# Designing a minibinder against GldC

The surface of interest on gliding motility protein GldC, from Sphingobacteriaceae, is a group of strands and their neighboring loops, with hydrophobic side chains scattered among polar and charged ones. An 89-residue minibinder covers it, pairing its own strands with the target's.

Target sequence: MRTAEIKITVELDDKNMPENILWESTDAETKDQVPVKSMILALWDHNYKNSMRIDLWTKDMPVDEMKRFFYETLQTMGDSFLKATGEENIVEDLRDYCAHFAEKMGIDPKK

Starting binder: SDDDDDRLLNVEAYIRDEDGDVLPRATLKASQVSITFDNETSSFTLTGDNGESETLDLTNLDAGDYELVILFTKGDDQSKLVLNLKAKN

Folding the sequences together gives this model.
Amino acid sequence: MRTAEIKITVELDDKNMPENILWESTDAETKDQVPVKSMILALWDHNYKNSMRIDLWTKDMPVDEMKRFFYETLQTMGDSFLKATGEENIVEDLRDYCAHFAEKMGIDPKK
Amino acid sequence: SDDDDDRLLNVEAYIRDEDGDVLPRATLKASQVSITFDNETSSFTLTGDNGESETLDLTNLDAGDYELVILFTKGDDQSKLVLNLKAKN
């Protein structure tokens, strides 16, 4: 059996709010910790038929970056869903919603 | 208890160091539970699909290295998610 690990460390400030989120992987070419400002973790547990989920972001995560993060996350979930299921029609509906999301939030899809 | 057929998900969130738990556990039982950090209250909030919520309040966490543990129990089965926390206040 072969194992790979993803380690997430949350550094808290003097008010115990997330100041830094650091991740690292044993499969990366480098073992350096990588700082990020936001994470969404969703894990499907087959036995429970439920998602185990934790979301967090640093106190200094800009609102405009959060909007773009969610926009990109929706798009990439659609791509993963298409690859996993082959459901083209519903993914096209999702991509239409993502275009609407970008318009409403003032996001330029090409930036 | 009111989960007599073990279909509900019991979620416990707690923070521990090498000596054990350092705060009271937040525990919630529902069909679905989500966990989000609330920046206004410095707490992890467990929210159930039944409208119930519980909080794990970090306001008074001392400086140190900890694990945030999320323990999921359904019937006899358990799963665990662990994040490292480093508090420096």
């Amino acid at each position: 059996m072969r194992t790979a690990e993803i380690k997430i460390t949350v550094e808290l400030d003097d008010k115990n709010m997330p100041e830094n989120i650091l991740w690292e992987s044993t499969d990366a070419e480098t073992k350096d910790q990588v700082p990020v400002k936001s994470m969404i973790l969703a894990l499907w547990d087959h036995n429970y038929k439920n998602s185990m989920r934790i979301d967090l972001w640093t106190k200094d995560m800009p609102v405009d970056e959060m909007k773009r993060f969610f926009y990109e996350t929706l798009q990439t979930m659609g791509d993963s869903f298409l690859k996993a299921t082959g459901e083209e029609n519903i993914v096209e509906d999702l991509r239409d919603y993502c275009a609407h999301f970008a318009e409403k939030m003032g996001i330029d899809p090409k930036k | 208890s009111d989960d007599d057929d073990d279909r509900l998900l019991n979620v416990e969130a707690y923070i521990r160091d090498e000596d054990g738990d350092v705060l009271p556990r937040a525990t919630l039982k529902a069909s679905q539970v989500s966990i989000t950090f609330d920046n206004e209250t410095s707490s992890f909030t467990l929210t159930g699909d039944n409208g119930e919520s519980e909080t794990l309040d970090l306001t008074n966490l001392d400086a140190g290295d900890y694990e945030l543990v999320i323990l999921f129990t359904k019937g006899d089965d358990q799963s665990k998610l662990v994040l490292n926390l480093k508090a420096k206040n």

All structures and binding effects here are computed rather than measured, and they may be mistaken. Each mutant is built from and compared with the template, the best design so far.

## 1. Gln78 to Lys

Q: The binder's Gln78 hydrogen-bonds through its backbone to the target's Tyr48. What happens with Lys here?

A: Predicted affinity stays about the same, and the template is kept. Lys makes the same bond, which probably depends little on the side chain.

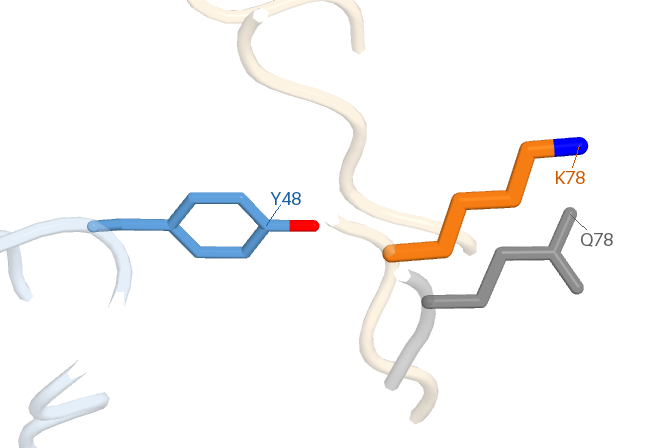
Gln78 to Lys near the target's Tyr48, with the old side chain gray, the new one orange and target residues blue. Dashes in these pictures mark polar contacts in a single prediction; the text follows the consensus of the predictions, so the two can differ.

## 2. Phe72 to Glu

Q: The binder's Phe72 rests on the target's Met52 and makes a backbone hydrogen bond to Tyr48. What does Glu do in its place?

A: The prediction barely moves, so Phe stays. Glu still touches Met52, but it loses the Tyr48 bond and lies near the like charge of the target's Asp45. The contacts do not explain why this is tolerated.

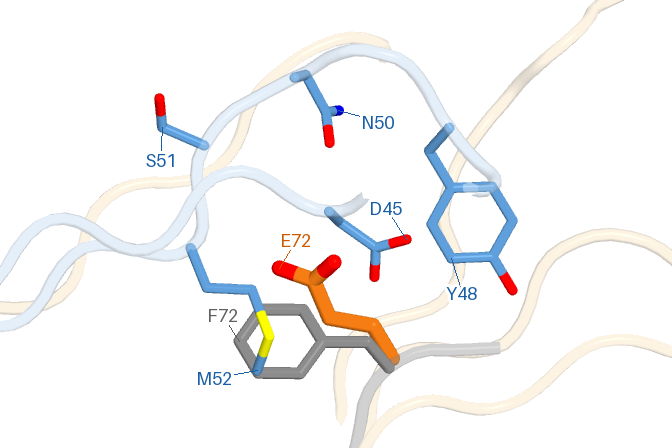
Phe72 to Glu with the target's Asp45, Tyr48 and Met52.

## 3. Ser42 to Tyr

Q: The binder's Ser42 hydrogen-bonds to the backbone of the target's Lys15. How does Tyr compare?

A: It comes out behind in the prediction and is dropped. The model cannot place Tyr reliably, so any reason is tentative, but a bulky ring may not fit where a small hydroxyl reaches the target's loop.

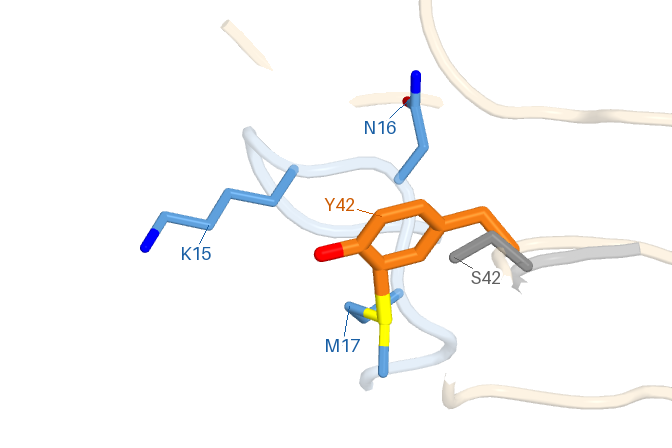
Ser42 to Tyr beside the target's Lys15, Asn16 and Met17.

## 4. Lys86 to Val

Q: The binder's Lys86 lies against the target's Thr9 and Glu11, while its backbone pairs with Val10 and Leu12. What is the effect of Val?

A: There is no clear predicted change, and the template stands. Val gives up Thr9 but keeps the Glu11 contact and the strand pairing, which suggests that the backbone does most of the work.

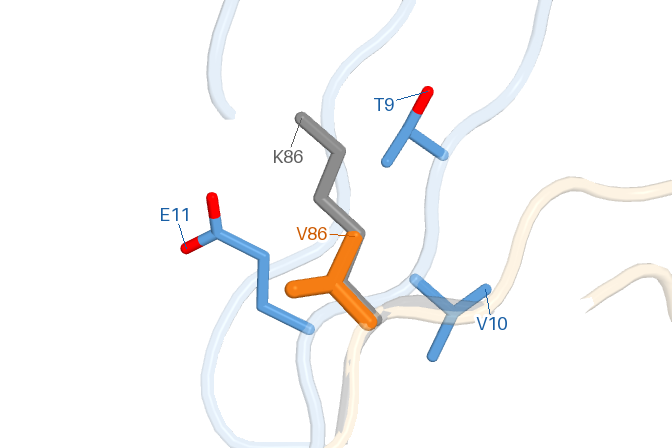
Lys86 to Val opposite the target's Thr9, Val10 and Glu11.

## 5. Lys86 to Arg

Q: What if the same binder Lys86, lying across the target's Thr9 and Glu11, becomes Arg?

A: Predicted affinity again holds level, and Lys remains. Arg keeps the pairing, loses Thr9 and forms a salt bridge with Glu11. Such bridges often add little when water competes for both charges, which may be the case here.

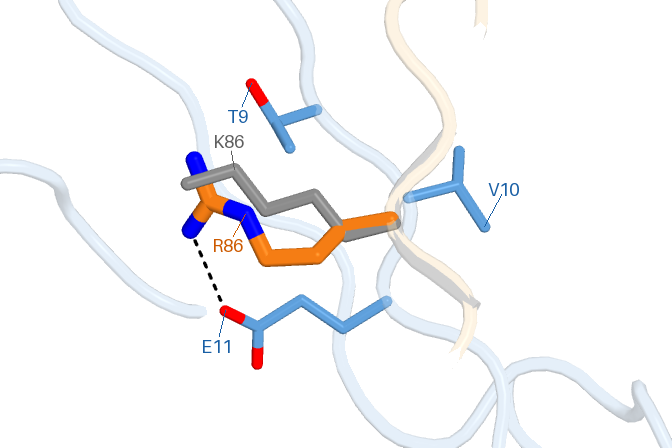
Lys86 to Arg opposite the target's Thr9, Val10 and Glu11.

## 6. Phe72 to Gln

Q: How does Gln fare in place of the binder's Phe72, with its contacts to the target's Met52 and Tyr48?

A: The two are about even in the prediction, so the swap is not adopted. Gln loses the backbone bond but leans on both Tyr48 and Met52. An aromatic ring appears unnecessary here.

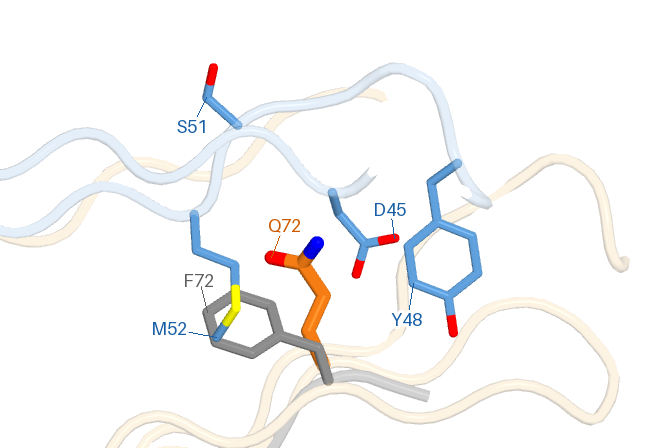
Phe72 to Gln near the target's Asp45, Tyr48 and Met52.

## 7. Phe72 to Trp

Q: The binder's Phe72, beside the target's Met52 and Tyr48, now becomes the larger Trp. What follows?

A: The swap is expected to make little difference, and the template is unchanged. Trp keeps the backbone bond and touches both residues. Together with Glu and Gln, it suggests that side-chain size matters little at this position.

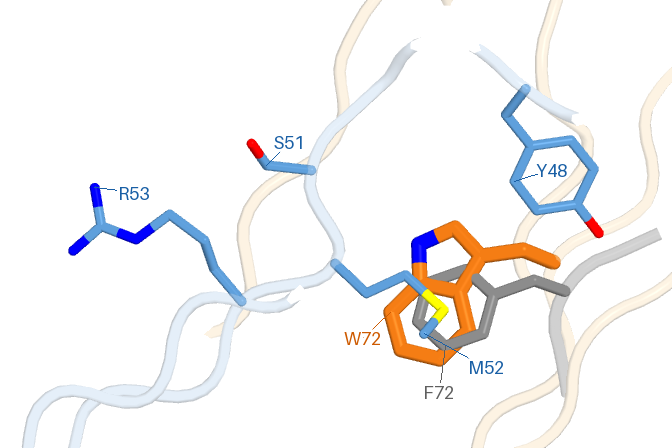
Phe72 to Trp near the target's Tyr48 and Met52.

## 8. Leu9 to Ala

Q: The binder's Leu9 sits against the target's Tyr48. What happens when it is shortened to Ala?

A: The modelled interface improves, and this mutant becomes the template. Ala has no lasting contact with the target, and the binder's Lys74 loses its bond to the Tyr48 backbone. However, the binder's Val33 now pairs backbones with the target's Ser51 and Arg53, and the backbone of its Arg7 bonds to Asn50. Removing bulk may let the strands settle together.

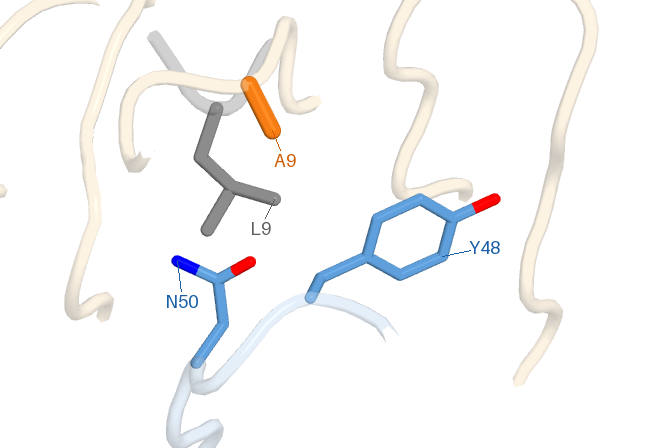
Leu9 to Ala near the target's Tyr48 and Asn50.

## 9. Asp77 to Val

Q: The binder's Asp77 touches the target's Tyr48 and bonds to it through the backbone. How does Val do?

A: Predicted affinity is essentially unchanged, so Asp stays. Val still touches Tyr48, though the bond goes, as does the pairing of the binder's Val33 with the target's Ser51. Neither bond seems essential.

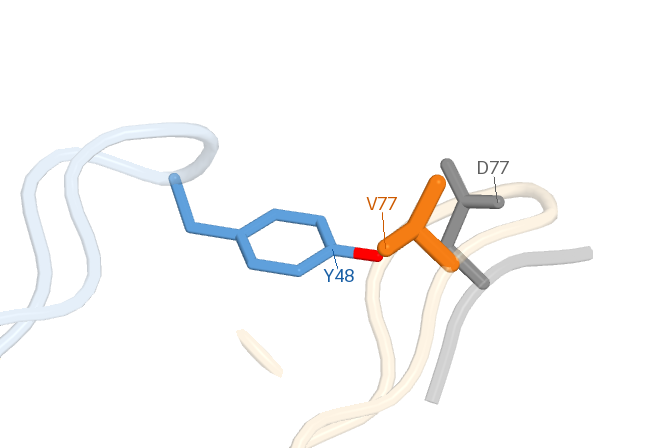
Asp77 to Val beside the target's Tyr48.

## 10. Phe72 to Lys and Leu83 to Ile

Q: In this template, the binder's Phe72 contacts the target's Asn50 and Met52, and its Leu83 contacts Ile8. What comes of swapping them for Lys and Ile, respectively?

A: The result is a large predicted gain, and both swaps enter the template. Lys72 forms a salt bridge with the target's Asp45 and a hydrogen bond to Asn50, while Ile83 touches both Ile8 and Ile54. The binder's Ser31 also pairs with the target's Ser51, though its Ser79 releases Asp45. Complementary charge and a closer hydrophobic fit are both plausible causes, but the credit cannot be divided because the swaps come together.

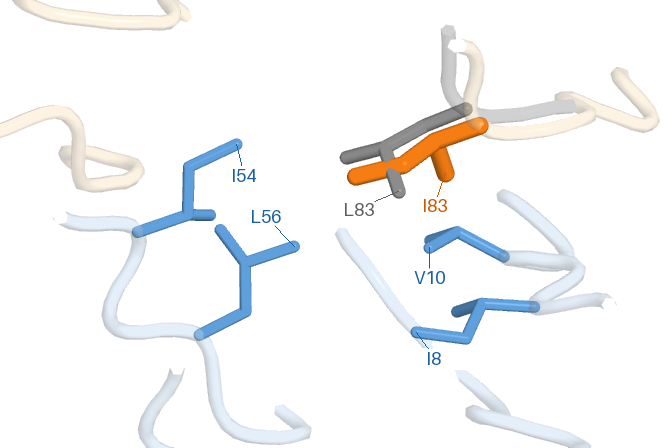
Leu83 to Ile among the target's Ile8, Val10, Ile54 and Leu56.

## 11. Asn39 to Phe

Q: The binder's Asn39, in a loop, touches only the target's Met17. What does Phe do there?

A: Predicted affinity rises, and Phe39 is carried forward. The ring spreads over the target's Met17, Pro18, Trp57, Thr58 and Lys59, probably burying nonpolar surface that Asn leaves open. Elsewhere, the binder's Ile83 picks up the target's Val10.

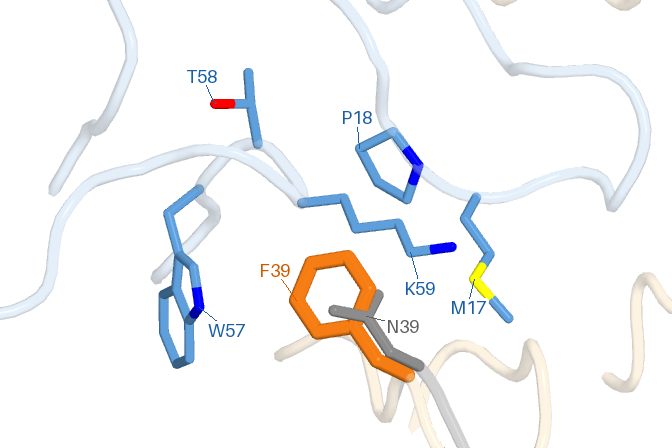
Asn39 to Phe with the target's Met17, Pro18, Trp57, Thr58 and Lys59.

## 12. Phe39 to Tyr

Q: The binder's Phe39 covers the target's Met17, Pro18 and Trp57 through Lys59. How does Tyr, with its added hydroxyl, compare?

A: It draws level in the prediction, and Phe is retained. Tyr keeps the packing except at Thr58 and hydrogen-bonds to the backbones of Pro18, Trp57 and Lys59. Those bonds may only repay the cost of taking the hydroxyl out of water.

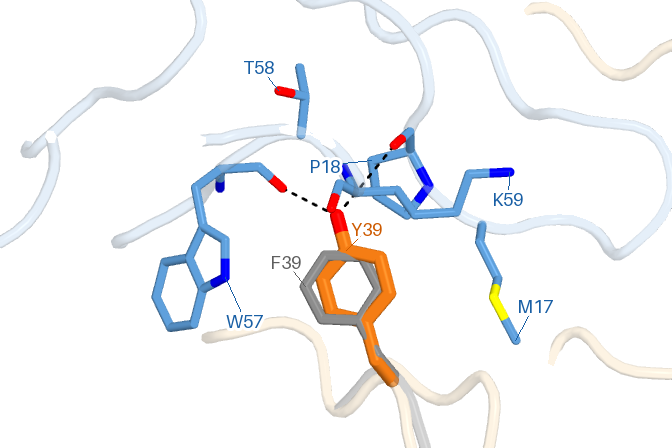
Phe39 to Tyr with the target's Met17, Pro18, Trp57 and Lys59.

## 13. Ser34 to Gln

Q: The binder's Ser34 lies against the target's Arg53. What does the longer Gln change?

A: The prediction shows neither gain nor loss, so Ser stays. Gln keeps Arg53 and hydrogen-bonds to the target's Asp55, but the binder's Thr36 loses its bond to the Asp55 backbone and its Val11 leaves Met52. These changes may cancel out.

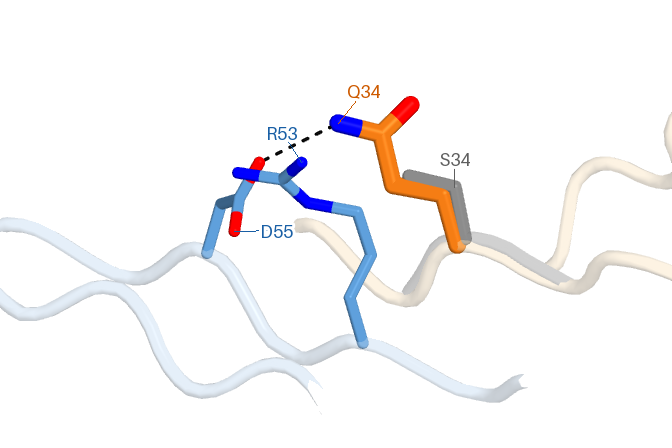
Ser34 to Gln beside the target's Arg53 and Asp55.

## 14. Phe37 to Leu

Q: The binder's Phe37 rests on the target's Met17 and Pro18. What happens with Leu, another hydrophobic residue?

A: Predicted affinity falls steeply, and the swap is discarded. Leu reaches Pro18 but not Met17, and the neighboring Thr36 loses its bond to the target's Asp55 backbone. Hydrophobicity alone seems insufficient, and the site probably needs the ring's breadth.

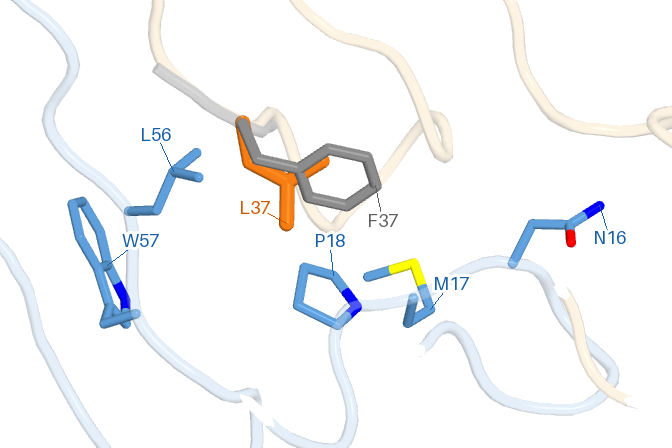
Phe37 to Leu near the target's Met17, Pro18, Leu56 and Trp57.

## 15. Leu85 to Phe

Q: The binder's Leu85 contacts the target's Val10. What is the effect of Phe?

A: The modelled interface deteriorates sharply, so Leu stays. Phe touches more of the target, adding Leu12 and Leu56, yet the binder's Ser31 and Val33 both lose their pairing with the target's Ser51. The ring may be too bulky, shifting the binder and loosening a distant strand.

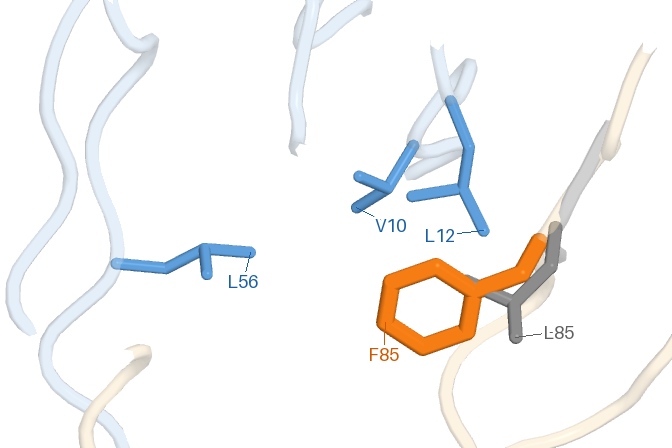
Leu85 to Phe among the target's Val10, Leu12 and Leu56.

## 16. Phe39 to Ser

Q: What if the binder's Phe39, lying over the target's Met17, Pro18 and Trp57 through Lys59, becomes Ser?

A: This is expected to hurt binding, and the template is kept. Ser only grazes Met17. Like Asn, it is probably too small and polar to cover the patch that Phe and Tyr fill.

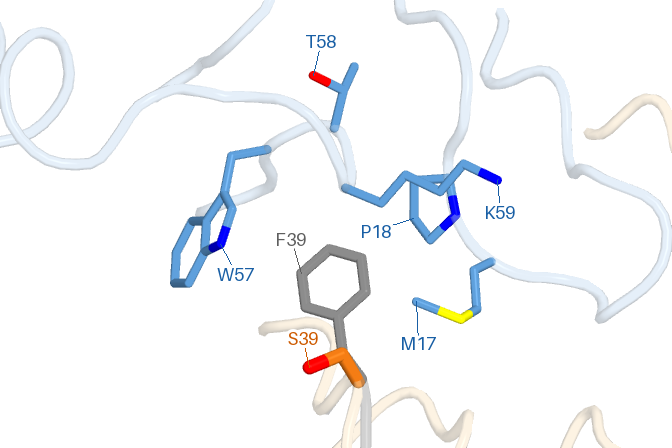
Phe39 to Ser with the target's Met17, Pro18, Trp57, Thr58 and Lys59.

## 17. Ile83 to Asp

Q: The binder's Ile83 sits against the target's Ile8 and Val10. How does Asp fare?

A: It brings a predicted loss and is set aside. Asp keeps Ile8 but loses Val10. A carboxylate among these hydrophobic side chains likely sheds water without finding a partner for its charge.

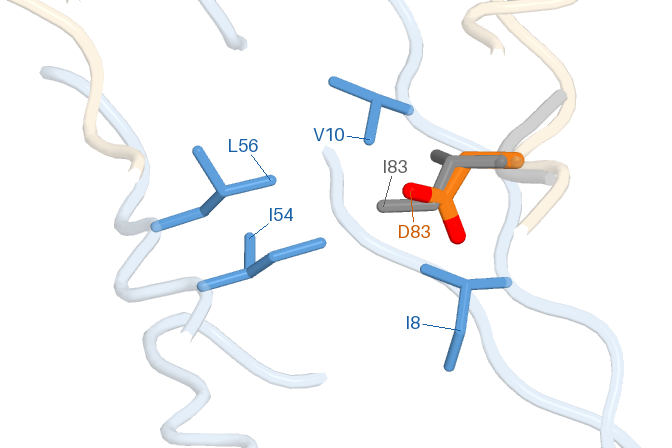
Ile83 to Asp among the target's Ile8, Val10, Ile54 and Leu56.

## 18. Arg7 to Tyr and Phe39 to Arg

Q: The binder's Arg7 lies on the target's Lys49, hydrogen-bonds to its backbone and also bonds to Asn50. The binder's Phe39 covers Met17, Pro18 and Trp57 through Lys59. What happens when they become Tyr and Arg, respectively?

A: The mutant comes out far behind in the prediction, and neither swap is kept. Tyr7 only brushes the target's Tyr48 and Asn50, while Arg39 retains just Met17. Both positions lose contacts, so the drop cannot be assigned to either alone.

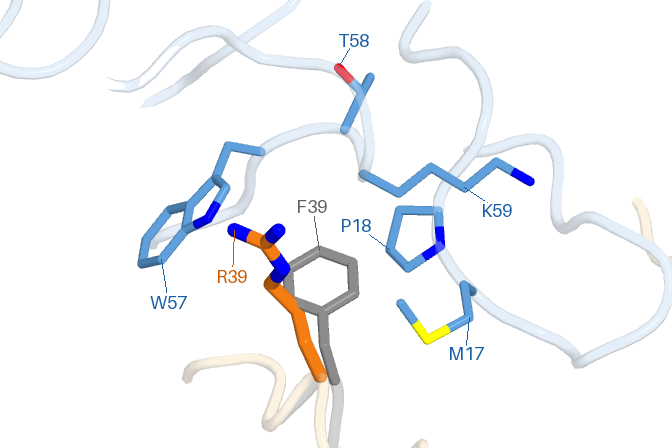
Phe39 to Arg with the target's Met17, Pro18, Trp57, Thr58 and Lys59.

## The final design

The best design is mutant 11, which carries Leu9 to Ala, Asn39 to Phe, Phe72 to Lys and Leu83 to Ile. It comes out far ahead of the start in the prediction, and its interface is modelled with confidence.

Final binder: SDDDDDRLANVEAYIRDEDGDVLPRATLKASQVSITFDFETSSFTLTGDNGESETLDLTNLDAGDYELVILKTKGDDQSKLVINLKAKN

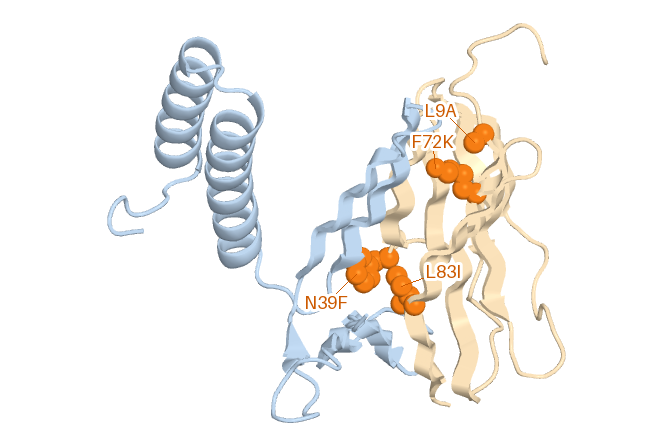
The whole final complex, with the target pale blue, the binder pale orange and side chains that differ from the start as orange spheres.

## What this target wants from a binder

The predictions favor backbone pairing along two stretches. Binder residues 31, 33 and 35 pair with the target's Ser51, Arg53 and Asp55, while binder residues 84 and 86 pair with Ile8, Val10 and Leu12. A small side chain at binder position 9 appears to help the first stretch form.

On the target's Met17 and Pro18, they favor aromatic rings: Phe at binder position 37, and Phe or Tyr at 39, reaching toward Trp57. Against Ile8 and Val10, they favor aliphatic side chains, with Ile at 83 and Leu at 85. Lys at 72 complements the target's Asp45, though its predicted benefit is seen only alongside Ile83. Binder positions 34, 77, 78 and 86 tolerate the swaps tried.

The predictions argue against bulky rings at binder positions 42 and 85, Leu at 37, small polar residues at 39 and a negative charge at 83. Extra contacts alone do not ensure a predicted gain, so check each swap for its effect on strand pairing across the whole interface.